Scientist: The target is a pyridoxamine 5'-phosphate oxidase N-terminal domain-containing protein from Mycobacteriales, and the binder is a 67-residue minibinder.

Target sequence: MPLSVSEREQFLSEPHIAALSVSAGESRGPLTVPIWYQYAAGGDLWVLTGAGSEKARLIEAAGRFTMMVERVDPTVRYVSVEGAVARTVPGTDAQLREITERYLAPEKVDAYLDFARAELGEQVAIYLRPEHWRSADMGAA

Starting design: MRELSPEDREILERMVRVFQELAEDLPEEEKERYLDDFFEDFTQFYWAFSGVPFGFSKQEFRDLALN

Co-folded model of the target and the binder:
């Protein structure tokens, strides 16, 4: 069964590791990679990634990308959302903390923040405006 | 390479092997750009699932991966 609007937004607001997919031109399949993201119901989705990363360059060129999340317990479910890039701005330290706290246990957060600041280089925040959704829940596996 | 725990050495060596196999056919300049992407993607993925940070730097990975 497809999810309701409320259900798909609630599921996307949970910290699943997403598959990000973006066009890589006409002679290649899309680039598809795992990523952390932030989303609140009714808003735009955003990701942090390296300013010079391949995903950032391809997203800028395509002007849009897709995010898919799923689970298999307690029921088999996925949500896929695609849309236009709303904006790309310099990533902030507050956004780095916010997204890290979403995915990691509290005792791991400061270690990751220190690591990311030291090792991952300059980040951008890329915002996706949700435009097209696909979803299903197939019940217990 | 400085002394690493056995666990960190195993992870580092595995990452280097995987990177080198994936990057085998890339021009050297593209290998360097891909290395940054690979390290970022793997870091988020690994830390979220394992709950265990690795104890080596990106530069230590880079030095081994690019020779």

How does the binder sit?

Colleague: Mostly through its second helix. The binder's Glu40 and Asp41 form salt bridges with target Lys55, and its Gln44 hydrogen-bonds to the backbone of target Trp36. Further along, binder Trp47 lies against the target's Leu104, Ala111, Tyr112 and Phe115. The following loop and the start of the third helix reach target Lys108, Phe115 and Glu119. All structures and binding changes here are computed, with nothing measured in the lab.

Scientist: What happens with Gly51Trp and Lys58Gln in the binder?

Colleague: Predicted binding is weaker than for the starting design, and the variant cannot be placed reliably. In the start, loop residue Gly51 makes a backbone hydrogen bond to target Lys108, while Lys58 rests against target Glu119. A bulky ring may strain a loop that relies on glycine's flexibility, but either edit could be responsible.

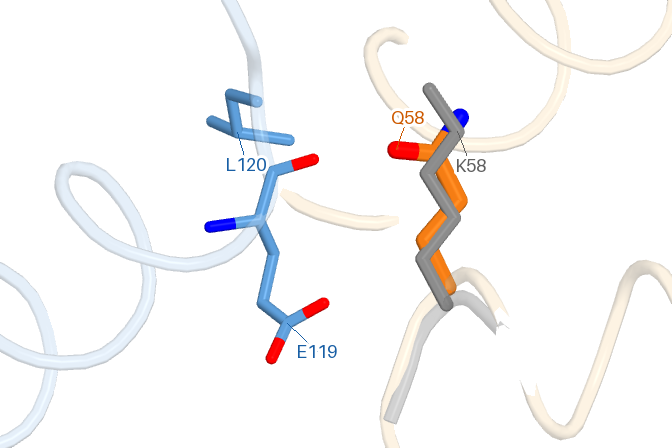
Lys58Gln near target Glu119 and Leu120, with the old side chain gray, the new one orange and target residues blue. In every panel, a dashed line is a polar contact in that particular model; the text goes by what most predictions agree on, which may be fewer bonds.

Scientist: And Phe54Leu with Lys58Leu?

Colleague: Predicted affinity is essentially unchanged, so the start remains the running best. Leucine replaces the loop's phenylalanine against target Phe115. Leu58 loses lysine's packing with target Glu119 but keeps the backbone hydrogen bond, which needs no particular side chain.

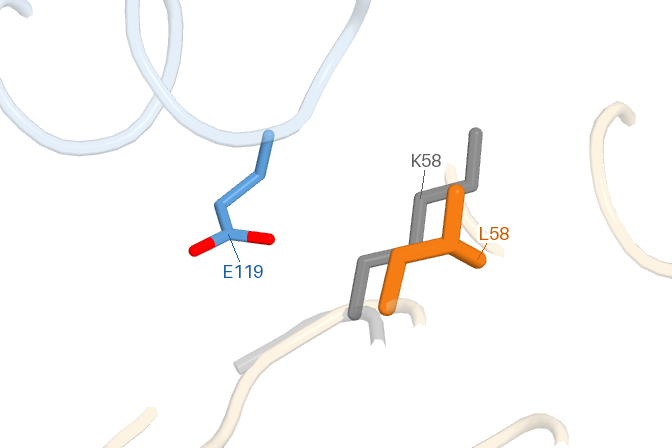
Lys58Leu beside target Glu119.

Scientist: What about Asp41Tyr and Phe49Val?

Colleague: Predicted affinity falls, and the binder's position becomes uncertain. The edits remove the charge that pairs with target Lys55 and shrink the side chain touching target Ile17. Their effects cannot be separated.

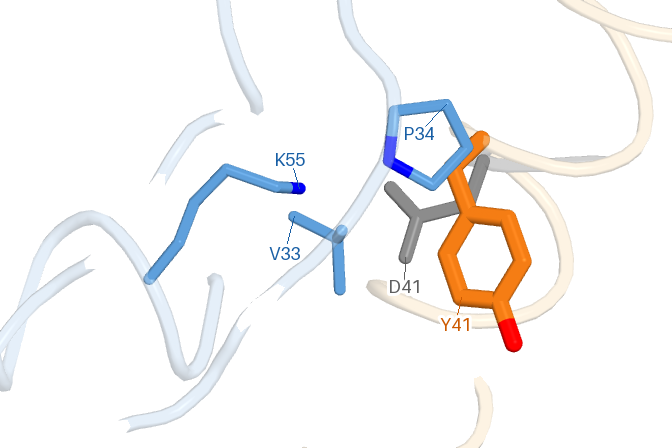
Asp41Tyr with target Val33, Pro34 and Lys55.

Scientist: How does Phe39Lys with Asp41Gly fare?

Colleague: Predicted binding is much weaker, with no dependable model of the complex. Binder Phe39 normally covers the target's Phe115 and Leu120, a greasy surface that probably suits lysine poorly. Glycine gives up the salt bridge to target Lys55 and may also loosen the helix.

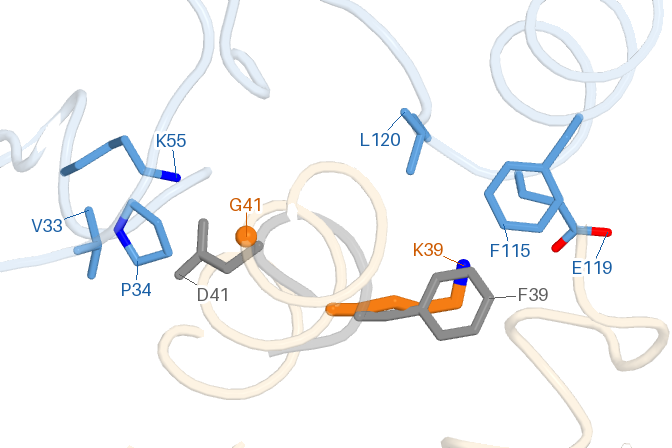
Phe39Lys and Asp41Gly with target Lys55, Phe115 and Leu120.

Scientist: And Asp37Tyr with Lys58His?

Colleague: Predicted affinity drops, and again the placement is doubtful. Binder Asp37 sits near the like charge of target Glu54, but it also hydrogen-bonds to that residue's backbone and touches target Ser53. Tyrosine may not fit there, though the edit beside target Glu119 could matter too.

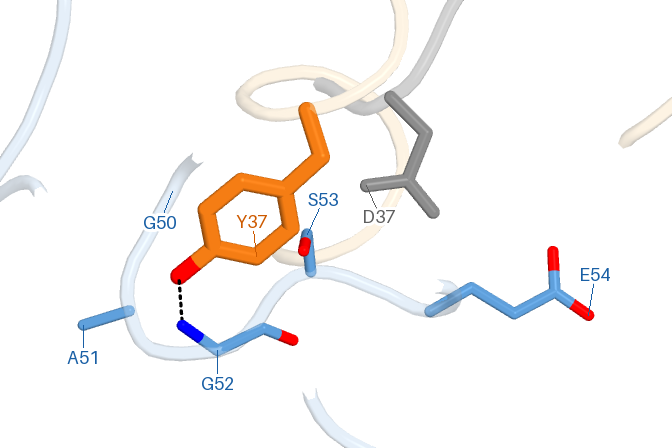
Asp37Tyr near target Gly52, Ser53 and Glu54.

Scientist: What do Trp47Ala and Ala48Val do?

Colleague: Predicted affinity rises, making this the running best. Ala47 gives up tryptophan's contacts with target Ala111 and Phe115, keeps Leu104 and Tyr112, and adds Trp36. Val48 retains target Ile17 and Trp36 and reaches Tyr103. Binder Pro53 now meets target Tyr112 and Phe115, while the Gly51 hydrogen bond and Phe49's contact disappear. Removing the large ring may let the loop settle closer, but neither edit is tested alone.

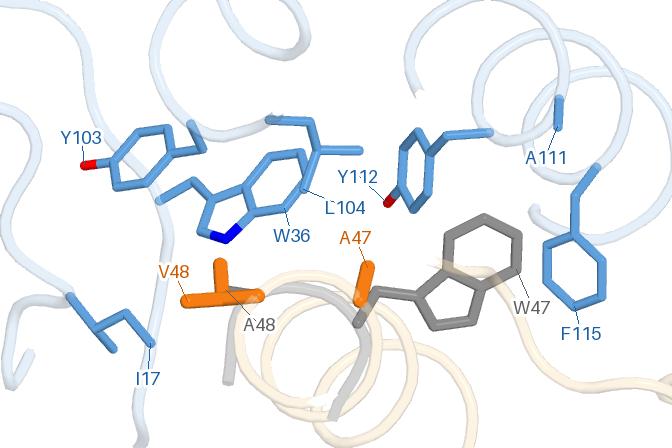
Trp47Ala and Ala48Val among target Ile17, Trp36, Tyr103, Leu104, Tyr112 and Phe115.

Scientist: From there, what about Asp37His, Gln44Ala, Phe54Thr and Lys58Arg?

Colleague: Predicted binding is far weaker, and no trustworthy arrangement emerges. Alanine cannot make glutamine's side-chain hydrogen bond to target Trp36, and threonine offers less nonpolar surface to target Phe115. Contacts with target Glu54 and Glu119 are also at stake, so no single cause stands out.

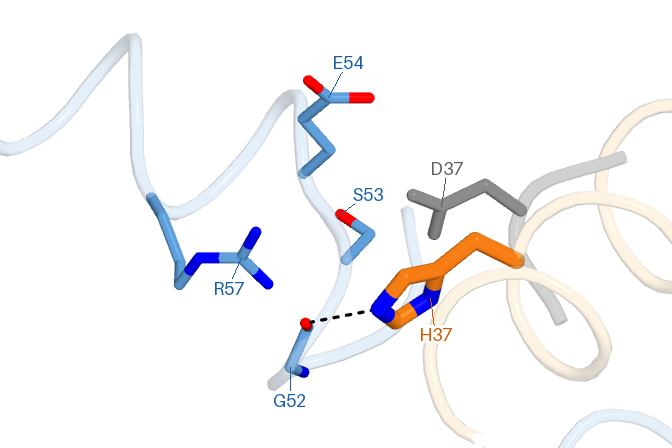
Asp37His near target Ser53, Glu54 and Arg57.

Scientist: And Phe45Leu, Phe54Leu, Ser57Thr and Lys58Leu together?

Colleague: Predicted binding is stronger, and all four carry forward. Leu45 keeps target Ile17 and adds Pro34, Thr57 nestles against the target Glu119 that serine only grazed, and binder Phe49 regains target Ile17. The leucines at 54 and 58 make little difference as a pair in the starting design, which hints that 45 or 57 contributes, though the background differs.

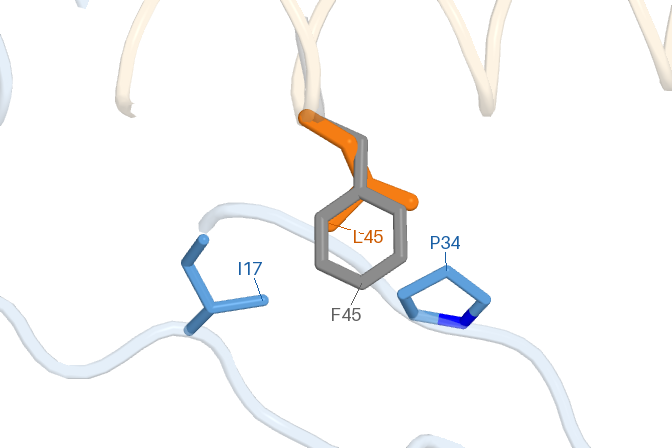
Phe45Leu with target Ile17 and Pro34.

Scientist: What follows from Arg33Ile and Phe39Leu?

Colleague: Predicted affinity falls sharply. Ile33 removes a positive charge near target Arg57, which ought to ease repulsion, but Leu39 loses phenylalanine's hold on target Phe115 and Leu120. The smaller side chain probably cannot span that patch.

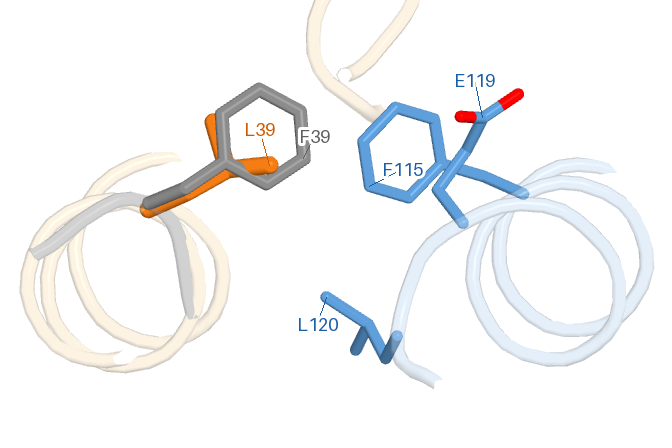
Phe39Leu with target Phe115, Glu119 and Leu120.

Scientist: How about Asp37Thr, Glu40Gln, Gln44His and Leu58His?

Colleague: The predicted loss of affinity is large. Binder Glu40 hydrogen-bonds to target Thr49, Gln123 and the Gly50 backbone, besides pairing with Lys55, and neutral Gln40 keeps none of those bonds. Thr37 and His44 lose their hydrogen bonds to target Glu54 and Trp36, while His58 keeps its backbone bond. Dismantling this polar network is the likely cause.

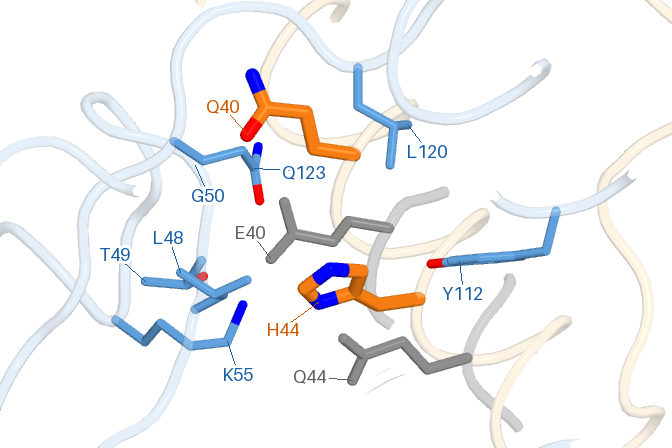
Glu40Gln and Gln44His with target Leu48, Thr49, Gly50, Lys55, Tyr112 and Gln123.

Scientist: And Gln44Leu, Val52Trp and Leu54Val?

Colleague: Binding is predicted to be much weaker. Leu44 touches target Ile35 and Trp36, but its side chain cannot hydrogen-bond to the Trp36 backbone. Val54 loses target Phe115, and binder Glu40 loses its bond to target Gln123. Trp52 does reach target Tyr112 and Phe115, but that apparently cannot compensate.

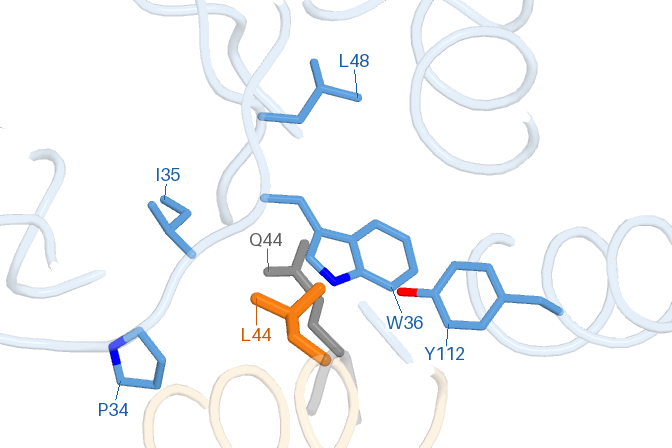
Gln44Leu beside target Pro34, Ile35 and Trp36.

Scientist: What of Phe49Tyr with Pro53Leu?

Colleague: Predicted affinity drops steeply. Tyr49 still touches target Ile17. Leu53 keeps target Ala111 but trades Phe115 for Tyr112, and binder Ala47 loses target Trp36, although the Gly51 hydrogen bond returns. Proline's rigidity may help shape this loop, but the pair leaves that open.

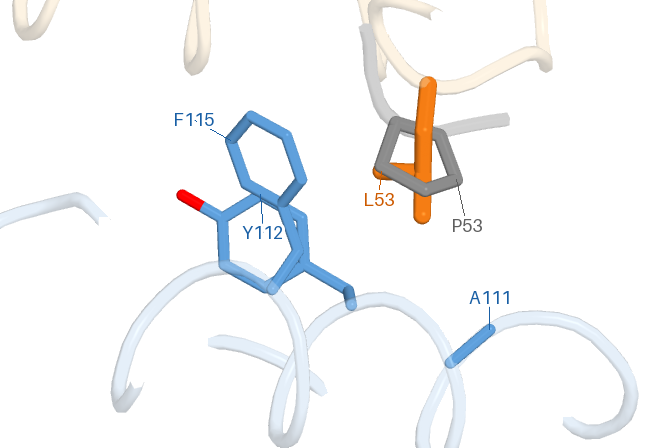
Pro53Leu with target Ala111, Tyr112 and Phe115.

Scientist: What about Arg33Ile, Thr43Ala and Phe49Gln?

Colleague: Predicted binding strengthens, and this becomes the running best. Ile33 only brushes target Gly52 and Glu54, Ala43 keeps target Phe115 but loses Tyr112, and Gln49 leaves target Ile17. Those losses don't explain a gain, though less repulsion from target Arg57 and alanine's preference for helices might. Since Arg33Ile is tolerated here, Phe39Leu looks the likelier culprit in their earlier pairing.

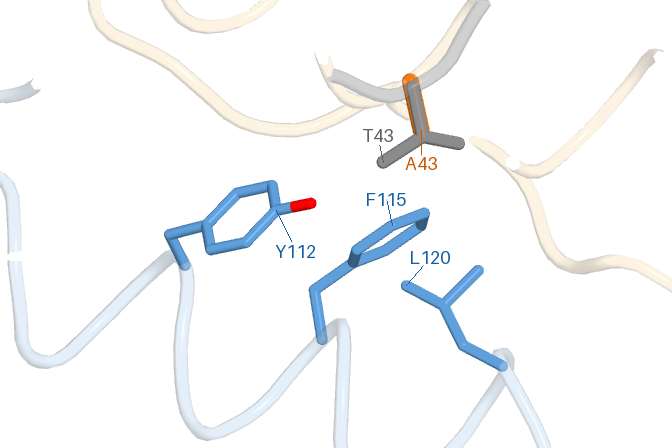
Thr43Ala with target Tyr112, Phe115 and Leu120.

Scientist: And Asp41Ser with Gln44Glu?

Colleague: Predicted affinity falls. Glu44 preserves glutamine's contacts with target Trp36, but Ser41 forfeits the salt bridge to target Lys55, and binder Pro53 loses target Tyr112. Binder residues 33 and 37 gain contacts nearby, yet the lost bridge or the new charge at 44 may outweigh them.

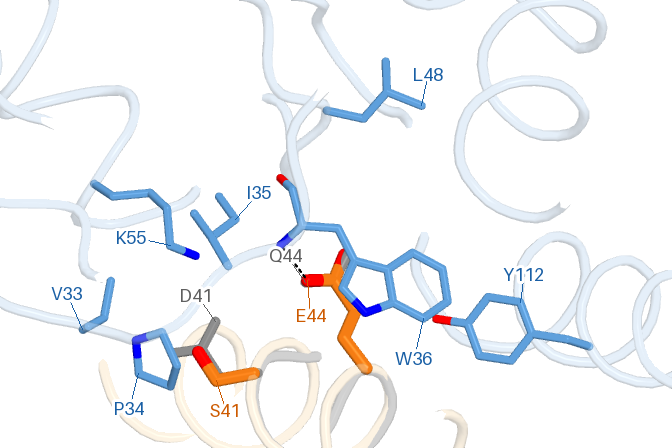
Gln44Glu and Asp41Ser with target Val33, Pro34, Trp36 and Lys55.

Scientist: How do Ala43Asp and Thr57Ile turn out?

Colleague: Predicted binding is far weaker, and the modelled placement is unreliable. Aspartate puts a charge where alanine meets target Phe115, which is probably costly. Isoleucine also brings a larger, wholly nonpolar side chain to the spot beside target Glu119.

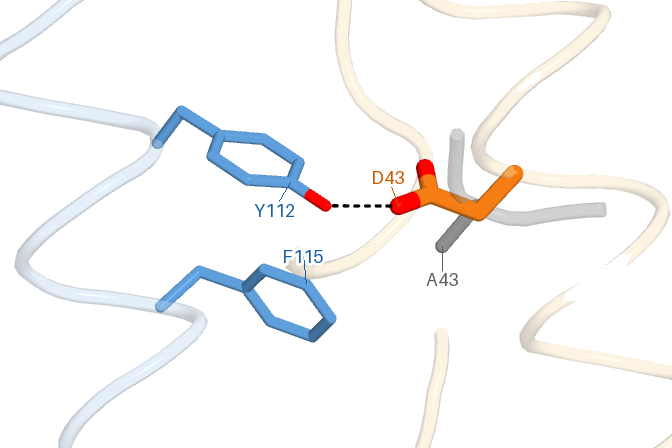
Ala43Asp near target Tyr112 and Phe115.

Scientist: And Leu22Gln with Tyr34Phe?

Colleague: Predicted affinity rises, so both edits join the running best. These positions, in the binder's first and second helices, make no consistent contact with the target before or after. Binder Ile33 now rests against target Glu54, perhaps through a shift in helix packing, but the contacts explain little.

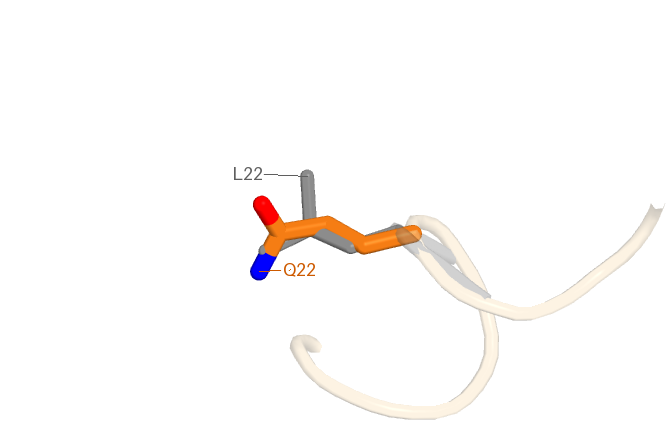
Leu22Gln, with no target residue close enough to be drawn.

Scientist: What about Pro27Thr and Arg62Glu?

Colleague: Predicted binding stays about level, and the edits are not kept. Both positions, in a loop and the third helix, lie off the interface. Binder Glu40 picks up target Leu120 without evident benefit.

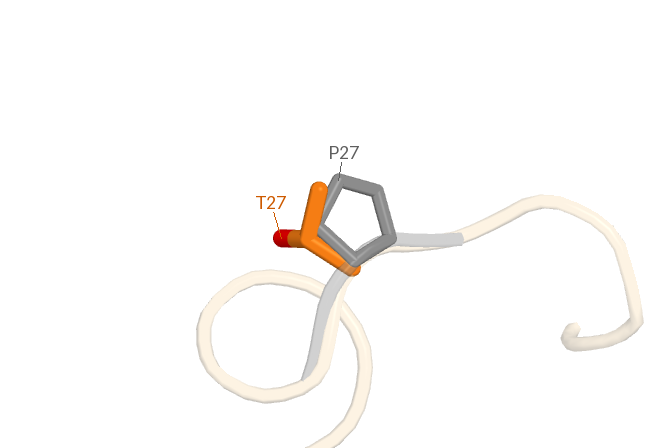
Pro27Thr, with no target residue near enough to be drawn.

Scientist: Which design is best overall?

Colleague: The variant that adds Leu22Gln and Tyr34Phe, carrying also Arg33Ile, Thr43Ala, Phe45Leu, Trp47Ala, Ala48Val, Phe49Gln, Phe54Leu, Ser57Thr and Lys58Leu. Its predicted binding is far stronger than the start's, and its interface is modelled with confidence.

Final design: MRELSPEDREILERMVRVFQEQAEDLPEEEKEIFLDDFFEDFAQLYAVQSGVPLGFTLQEFRDLALN

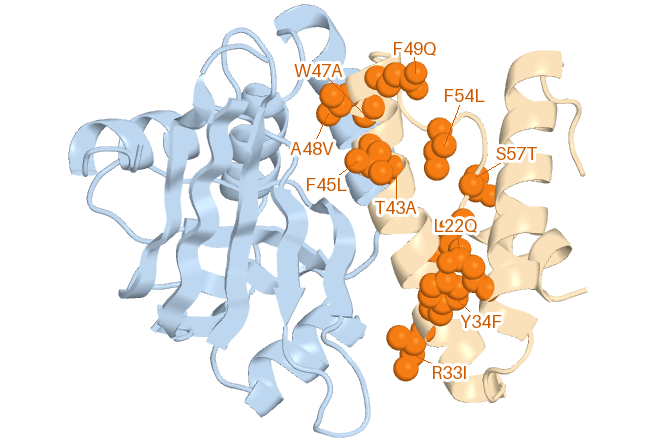
The final complex, with the target pale blue, the binder pale orange and side chains that differ from the start as orange spheres.

Scientist: So what does this target want from a binder?

Colleague: The predictions favor a polar anchor beside a closely fitted nonpolar face. On the binder, that means Asp37 at the backbone of target Glu54, acids at 40 and 41 facing target Lys55, and Gln44 bonding to the backbone of target Trp36.

Around target Phe115, they favor the binder's aromatic Phe39, small Ala43, rigid Pro53 and a side chain at least leucine-sized at 54. Compact Leu45, Ala47 and Val48 suit the surface formed by target Ile17, Pro34, Trp36, Tyr103, Leu104 and Tyr112. Binder Thr57 and the backbone at 58 meet target Glu119.

Since the edits come in groups, single-position preferences remain inferences. The predictions argue against stripping the polar anchor, shrinking Phe39, placing charge against target Phe115, or adding bulk to the loop at binder positions 51 to 53.